The target was the dinitrogenase iron-molybdenum cofactor protein from Archaea, or possibly one domain of it.

Target sequence: MKLCFPTEGNAGFVELIGEHFGRTPTYTIYDLESHDVKVIDNSSEHMGGIGYPPELMKKEGVDILICRGLGRRALNMFIEYGIEVYIGATGSVEDAISDYKNMKLKKATFSDSCSEHKFGDHSKGSCHH

Starting minibinder sequence: MTEEERRLEEEIRRTVKELIRLREELYAAGEPESASPRYRYLMKRKEELHVRLQAAREARKAQ

Computed backbone of the complex, before any changes:
Amino acid sequence: MKLCFPTEGNAGFVELIGEHFGRTPTYTIYDLESHDVKVIDNSSEHMGGIGYPPELMKKEGVDILICRGLGRRALNMFIEYGIEVYIGATGSVEDAISDYKNMKLKKATFSDSCSEHKFGDHSKGSCHH
Amino acid sequence: MTEEERRLEEEIRRTVKELIRLREELYAAGEPESASPRYRYLMKRKEELHVRLQAAREARKAQ
């Protein structure tokens, strides 16, 4: 099982979780079984400016995306590709793994309303669809 | 893993813990992280430490 995190650099397991899924400099993939860590650069030339596409994430074998928050359109794309999304991660990659294992993160579900998505409360933006 | 690698990893972990704490402080104050000079400094320091760690790892492989 592989977890993916938007991250603020290349430090792997100890790296800081990114504020915004689409505008993070890197993505970090962690294999729960092998404990292997892979860091992928989010250059605008490679990702198209909207973050790590679910097609490419699925090709890397990612099963779960763990982040602070995710917009509704992006969430729907990940769900459609069979990638589960968990929100509320606010610390490091190692903190987020612990929170996932201890069921402290909310599994994001398809919703037509804004009431379930508060972007980890660090974004004061309003919820619009 | 060498002693230098362990020391650099520990420095990165401490820097990230400070970034996490600063995030919480800025959130409570209603301030954006991007506008904080200390946040930008710590982010830059973290990247510099990682570059040094990677160089130390490569030097170990060359032994």
């Amino acid at each position: 099982m592989k977890l993916c995190f938007p991250t603020e650099g290349n430090a792997g397991f100890v790296e800081l979780i990114g504020e915004h899924f689409g505008r993070t400099p890197t993505y970090t993939i962690y294999d729960l079984e092998s404990h292997d860590v892979k860091v992928i650069d989010n250059s605008s030339e490679h990702m198209g400016g909207i973050g790590y596409p679910p097609e490419l994430m699925k090709k890397e074998g990612v099963d779960i995306l763990i982040c602070r928050g995710l917009g509704r359109r992006a969430l729907n794309m990940f769900i459609e590709y069979g990638i589960e999304v968990y929100i509320g991660a606010t610390g490091s990659v190692e903190d987020a793994i612990s929170d996932y294992k201890n069921m402290k993160l909310k599994k994001a579900t398809f919703s037509d309303s804004c009431s379930e998505h508060k972007f980890g409360d660090h974004s004061k933006g309003s919820c619009h669809h | 893993m060498t002693e230098e690698e362990r020391r650099l990893e520990e420095e990165i972990r401490r820097t990230v813990k400070e970034l996490i704490r600063l995030r919480e402080e800025l959130y409570a104050a209603g301030e954006p992280e991007s506008a904080s000079p200390r946040y930008r400094y710590l982010m830059k320091r973290k990247e510099e430490l990682h570059v040094r760690l990677q160089a130390a790892r490569e030097a170990r492989k060359a032994q």

Every structure and binding effect described here was predicted by computation, and none was measured.

## Variant 1: R13L

Binder R13, on helix 1, formed a salt bridge with target E94 and was mutated to leucine. The predicted effect was negative, and the starting design remained the current lead. The binder adopted a different pose, in which L13 only grazed target V14. A short, neutral side chain cannot pair with a carboxylate, and that pairing may have helped orient the helix.

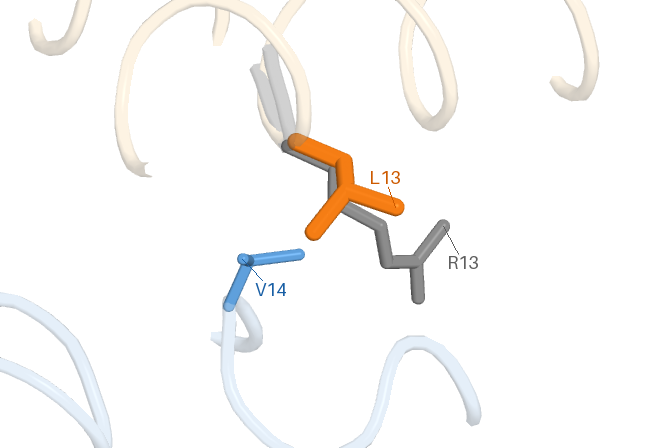
R13L near target V14, with the old binder laid onto the new pose, the old side chain in gray, the new one in orange and target residues in blue. Here and below, any dashes link polar atoms that lie close in one sampled model; the text goes by what most predictions agree on, which may be fewer bonds.

## Variant 2: V16A

V16A shortened a helix 1 valine that rested against target L16. The result was a large predicted loss, and the mutation was dropped. The binder could no longer be placed reliably on the target. Alanine was probably too small to fill the space beside the leucine.

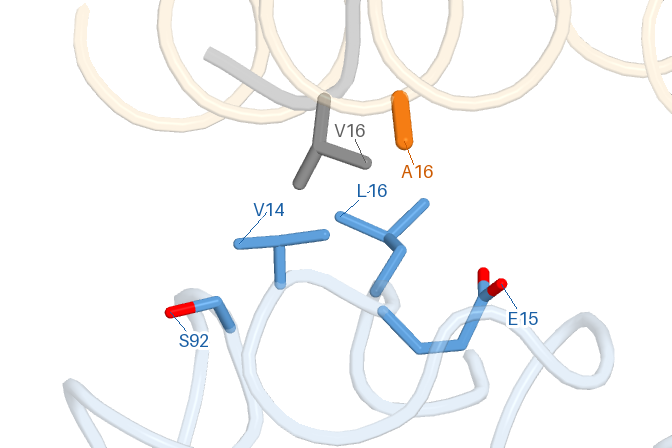
V16A with target V14, E15, L16 and S92.

## Variant 3: K46R

On helix 2, binder K46 lay against target E15, formed a salt bridge with it and hydrogen-bonded to the backbone of target E8. Arginine here was predicted to diminish binding sharply and was not kept. No dependable binding mode emerged. Since the charge was preserved, lysine's reach or compact amino group probably mattered too.

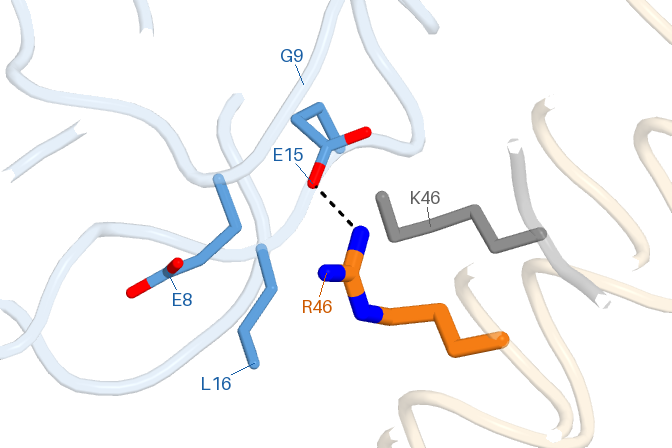
K46R with target E8, G9, E15 and L16.

## Variant 4: L19E

Binder L19, on helix 1, touched target L16 and was changed to glutamate. This variant fell far short of the current lead in silico and was discarded. Its position on the target was uncertain. A carboxylate would probably be costly to bury against leucine, especially on an already acidic surface.

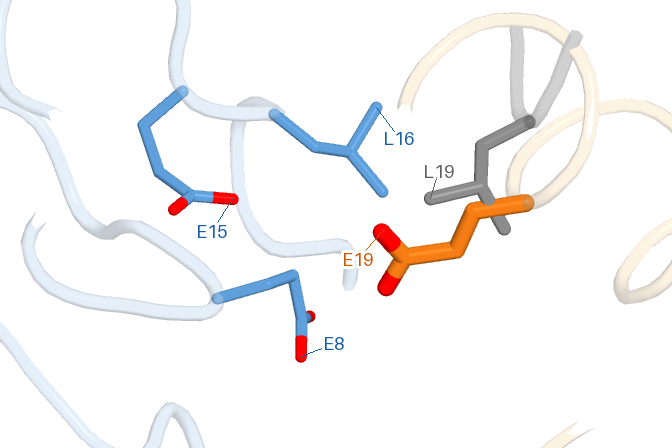
L19E with target E8, E15 and L16.

## Variant 5: H50W

H50W replaced a helix 2 histidine that leaned on target N10 and hydrogen-bonded to its backbone. The variant was predicted to bind more tightly and became the current lead. W50 lacked the hydrogen bond in this model but covered both N10 and A11 of the target. The larger indole ring likely buried more of this loop.

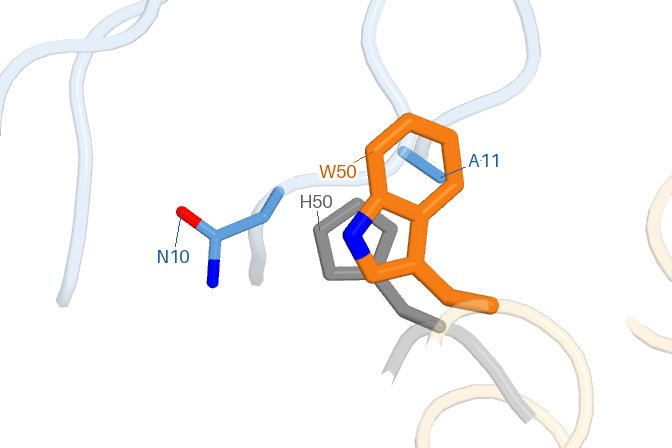
H50W with target N10 and A11.

## Variant 6: A35E

A35, in the loop between the binder's helices, had no persistent contact with the target and was mutated to glutamate. Predicted binding was essentially unchanged, so the H50W design stayed the current lead. E35 found no partner either, and its charge presumably remained in solvent.

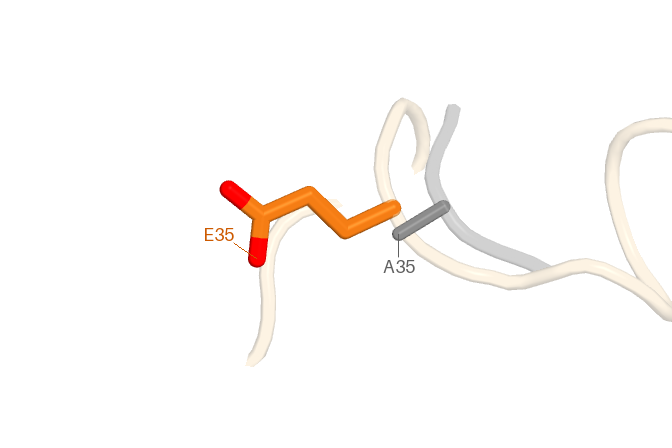
A35E, with no target residue close enough to be drawn.

## Variant 7: V16F

V16F put an aromatic ring in place of the helix 1 valine that contacted target L16. The predicted effect was strongly negative, and valine was retained. No well-defined complex was obtained. Together with V16A, this suggested a closely fitted space that alanine underfilled and phenylalanine overcrowded.

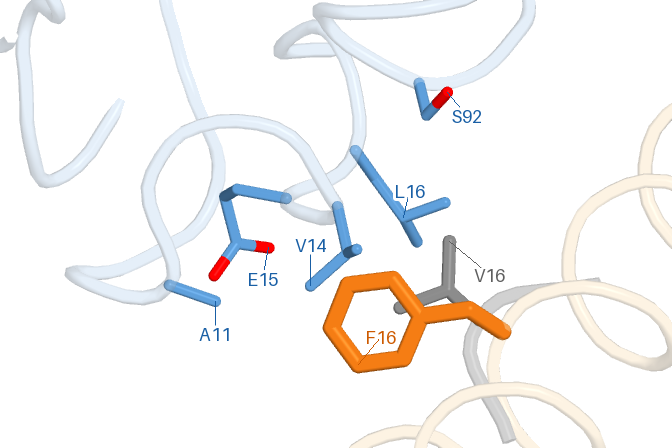
V16F with target A11, V14, E15, L16 and S92.

## Variant 8: R13E

R13E reversed the charge of the helix 1 residue that paired with target E94. The variant was predicted to bind more weakly and was set aside. Binder E13 now sat near target E94, which likely turned an attraction into a repulsion. As with leucine, the loss accompanied removal of the salt bridge.

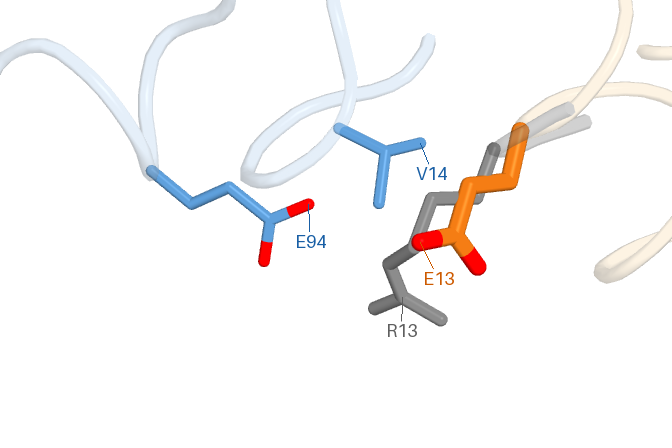
R13E with target V14 and E94.

## Variant 9: K46Y

In the current lead, K46 on helix 2 still lay along target E15 and paired with its charge. Mutation to tyrosine brought a large predicted loss and was rejected. The binder had no reliable placement. With arginine also disfavored, this site appeared to need both a positive charge and lysine's slender shape.

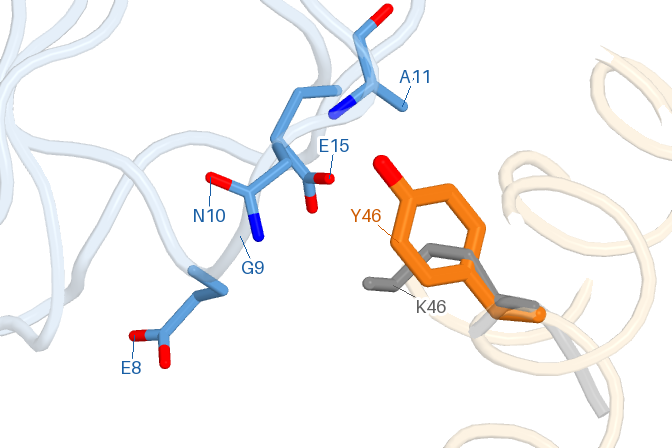
K46Y laid onto the earlier design's pose, with target E8, G9, N10, A11 and E15.

## Variant 10: I12K

Binder I12, on helix 1, made a hydrophobic contact with target V14 and was replaced by lysine. The mutation was predicted to diminish binding greatly, leaving the current lead in place. The modelled complex was too uncertain to assign contacts. A charged, flexible side chain was probably a poor substitute for branched hydrocarbon against the valine.

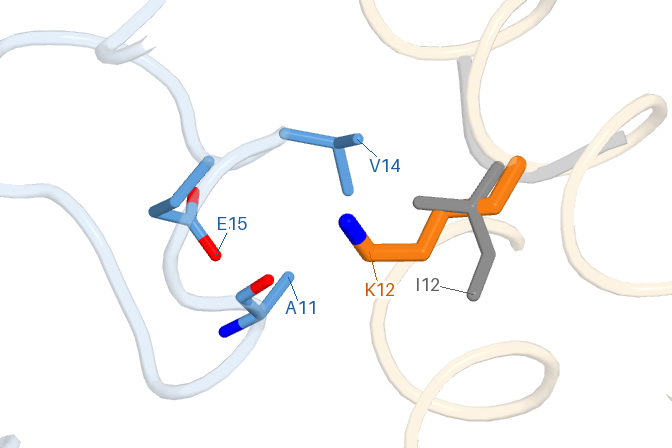
I12K laid onto the earlier design's pose, with target A11, V14 and E15.

## Variant 11: M43R

M43R exchanged a helix 2 methionine, which rested on target E8, for arginine. It underperformed the current lead in silico and was not carried forward. R43 nevertheless formed a salt bridge with target E8 and a hydrogen bond to its backbone, while binder E47 came near the like-charged target E15. These contacts did not clearly explain the loss, though the cost of stripping water from the charged groups may have outweighed the new bonds.

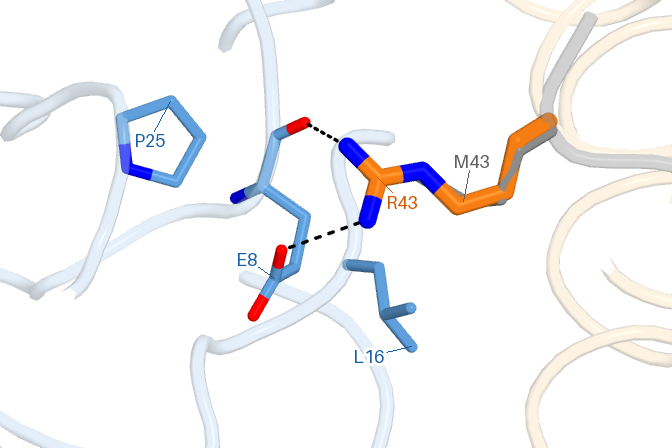
M43R with target E8, L16 and P25.

## Variant 12: E9Y

Binder E9, on helix 1, had no stable partner on the target and was mutated to tyrosine. This was predicted to boost binding, and E9Y joined H50W in the current lead. Y9 settled against target V14. Its ring likely extended the hydrophobic face of the helix over a nonpolar side chain that glutamate was poorly suited to cover.

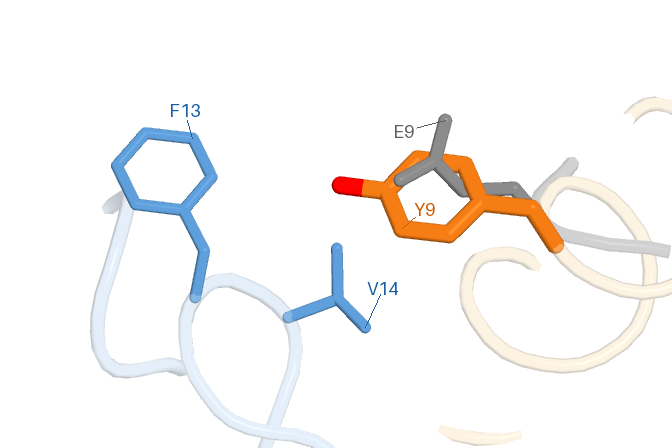
E9Y with target F13 and V14.

## Variant 13: I20A

I20A trimmed a helix 1 isoleucine that contacted target L16, G91 and S92. The predicted effect was about neutral, and the current lead kept isoleucine. A20 only brushed target L16, T90 and G91. Meanwhile, binder V16 gained contact with target E15 and S92, and binder R23 approached the like-charged target R68. The added valine contacts may have offset those lost at position 20.

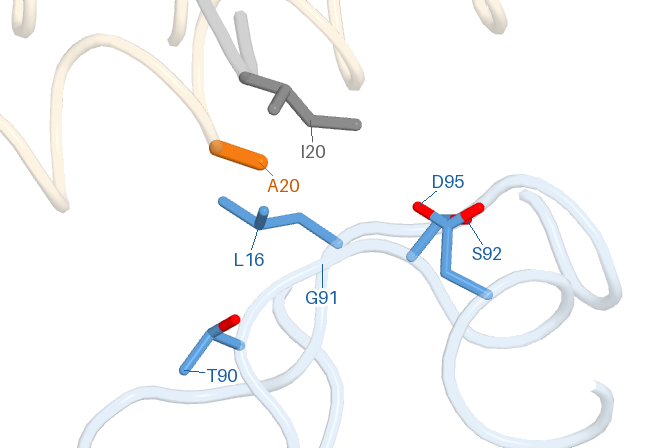
I20A with target L16, T90, G91, S92 and D95.

## Variant 14: R13W

In the current lead, binder R13 lay against target V14 as well as pairing with target E94. With tryptophan there, the variant was predicted to bind much more weakly and was dropped. W13 kept the V14 contact and hydrogen-bonded to E94. A neutral hydrogen bond apparently could not replace the salt bridge, although the contacts did not account for the size of the loss.

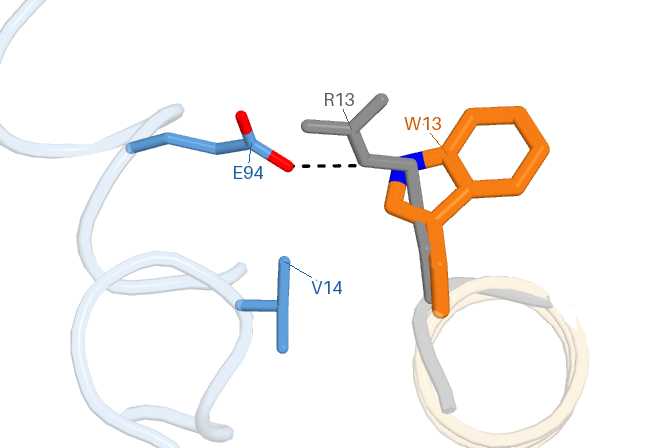
R13W with target V14 and E94.

## Variant 15: R13Y

R13Y placed tyrosine at the same helix 1 site, where arginine touched target V14 and bridged to target E94. The predicted loss was large, and arginine stayed. Y13 retained only the V14 contact. All four replacements had removed the positive charge, pointing to the salt bridge as the feature that mattered. The aromatics were tested on a different lead from leucine and glutamate, so their larger losses could not be assigned to bulk alone.

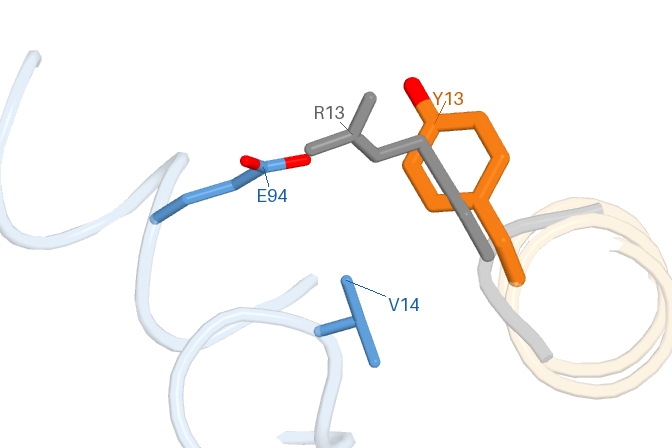
R13Y with target V14 and E94.

## Variant 16: R23N

R23, on binder helix 1, formed salt bridges with target E8 and E19, lay across target L16 and E19, and hydrogen-bonded to the backbone of target I17. Asparagine here had a negative predicted effect and was not adopted. N23 made only glancing contact with target L16. It was probably too short to reach the other partners, and it had no charge to offer the glutamates.

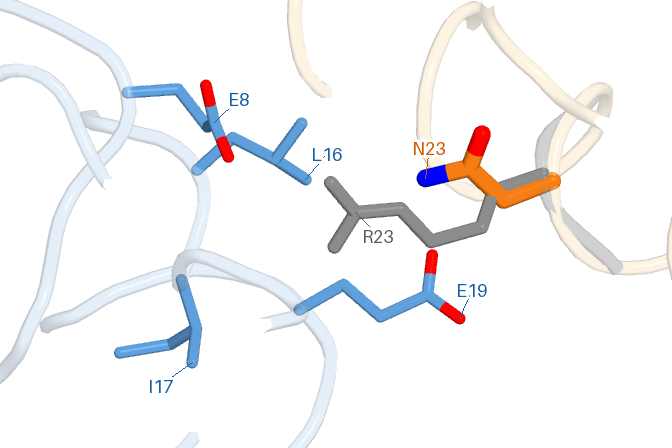
R23N with target E8, L16, I17 and E19.

## Variant 17: E33T

Binder E33, in the connecting loop, sat near the likewise negative target E19 and was mutated to threonine. The variant outperformed the current lead in silico and replaced it, retaining E9Y and H50W. T33 nestled against target E19 and hydrogen-bonded to it. Binder Y27 also gained a hydrogen bond to E19 and contacts with target E19 and R68, while binder R23 lost its salt bridge to E19. Exchanging a repelling carboxylate for a small hydroxyl-bearing side chain likely favored this rearrangement.

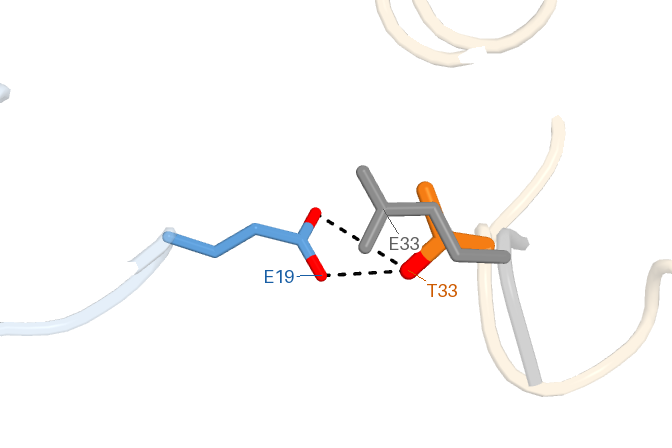
E33T with target E19.

## Variant 18: E47Y

E47Y replaced a helix 2 glutamate that lay close to another acid, target E15. Predicted binding stayed about level, and the current lead was unchanged. Y47 made no lasting contact with the target. Binder Y27 gained a hydrogen bond to target R68 but no longer fitted closely against target E19. The repulsion at position 47 may have been mild enough that removing it mattered little.

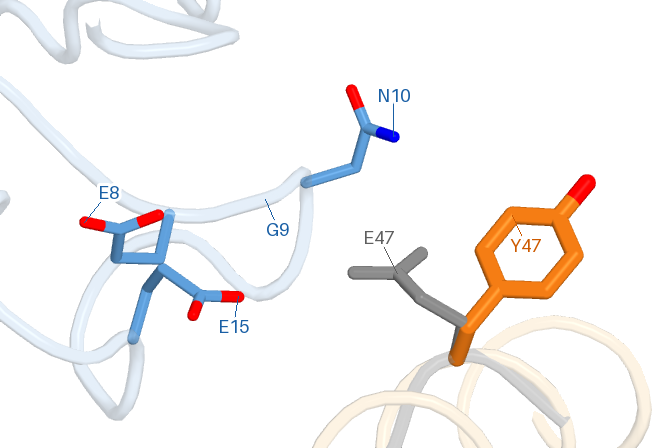
E47Y with target E8, G9, N10 and E15.

## Variant 19: P32K

P32, a binder loop residue with no consistent target contact, was changed to lysine. Neither a gain nor a loss was predicted, and proline was retained. K32 also stayed clear of the target, although binder V16 picked up a contact with target V14. The added charge was presumably too far from the target's acidic residues to help.

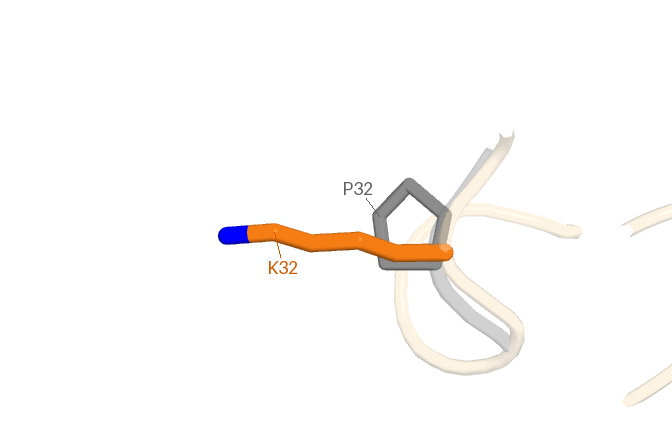
P32K, with no target residue close enough to be drawn.

## Best design and target preferences

The best design was variant 17, which carried E9Y, E33T and H50W. It far outperformed the starting design in silico, and its interface was predicted with confidence. In its final model, W50 also showed the hydrogen bond to the target N10 backbone originally made by histidine.

Final sequence: MTEEERRLYEEIRRTVKELIRLREELYAAGEPTSASPRYRYLMKRKEELWVRLQAAREARKAQ

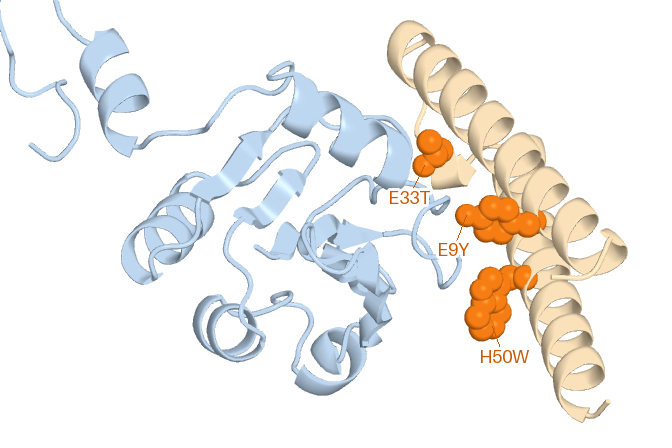
The whole final complex, with the target in pale blue, the binder in pale orange and the side chains changed by E9Y, E33T and H50W as orange spheres.

The predictions favored a hydrophobic face on helix 1 over target V14 and L16. Binder Y9 and I12 suited the first of these, and binder V16 and L19 the second. Position 16 preferred valine to both a smaller and a larger residue, whereas position 20 tolerated alanine. On helix 2, a broad aromatic ring at position 50 suited target N10 and A11.

Around that face, the predictions favored specific partners for the target's glutamates: binder R13 for E94, R23 for E8 and the I17 backbone, and K46 for E15. Target E19 was well served by the neutral hydrogen-bonding side chains of binder T33 and Y27. The mutations tried at binder positions 32, 35 and 47 made little difference. The predictions argued against charges at binder positions 12 and 19, an acid at 13 or 33, removal of the arginines at 13 and 23, and arginine in place of M43 or K46, even with a target glutamate close by.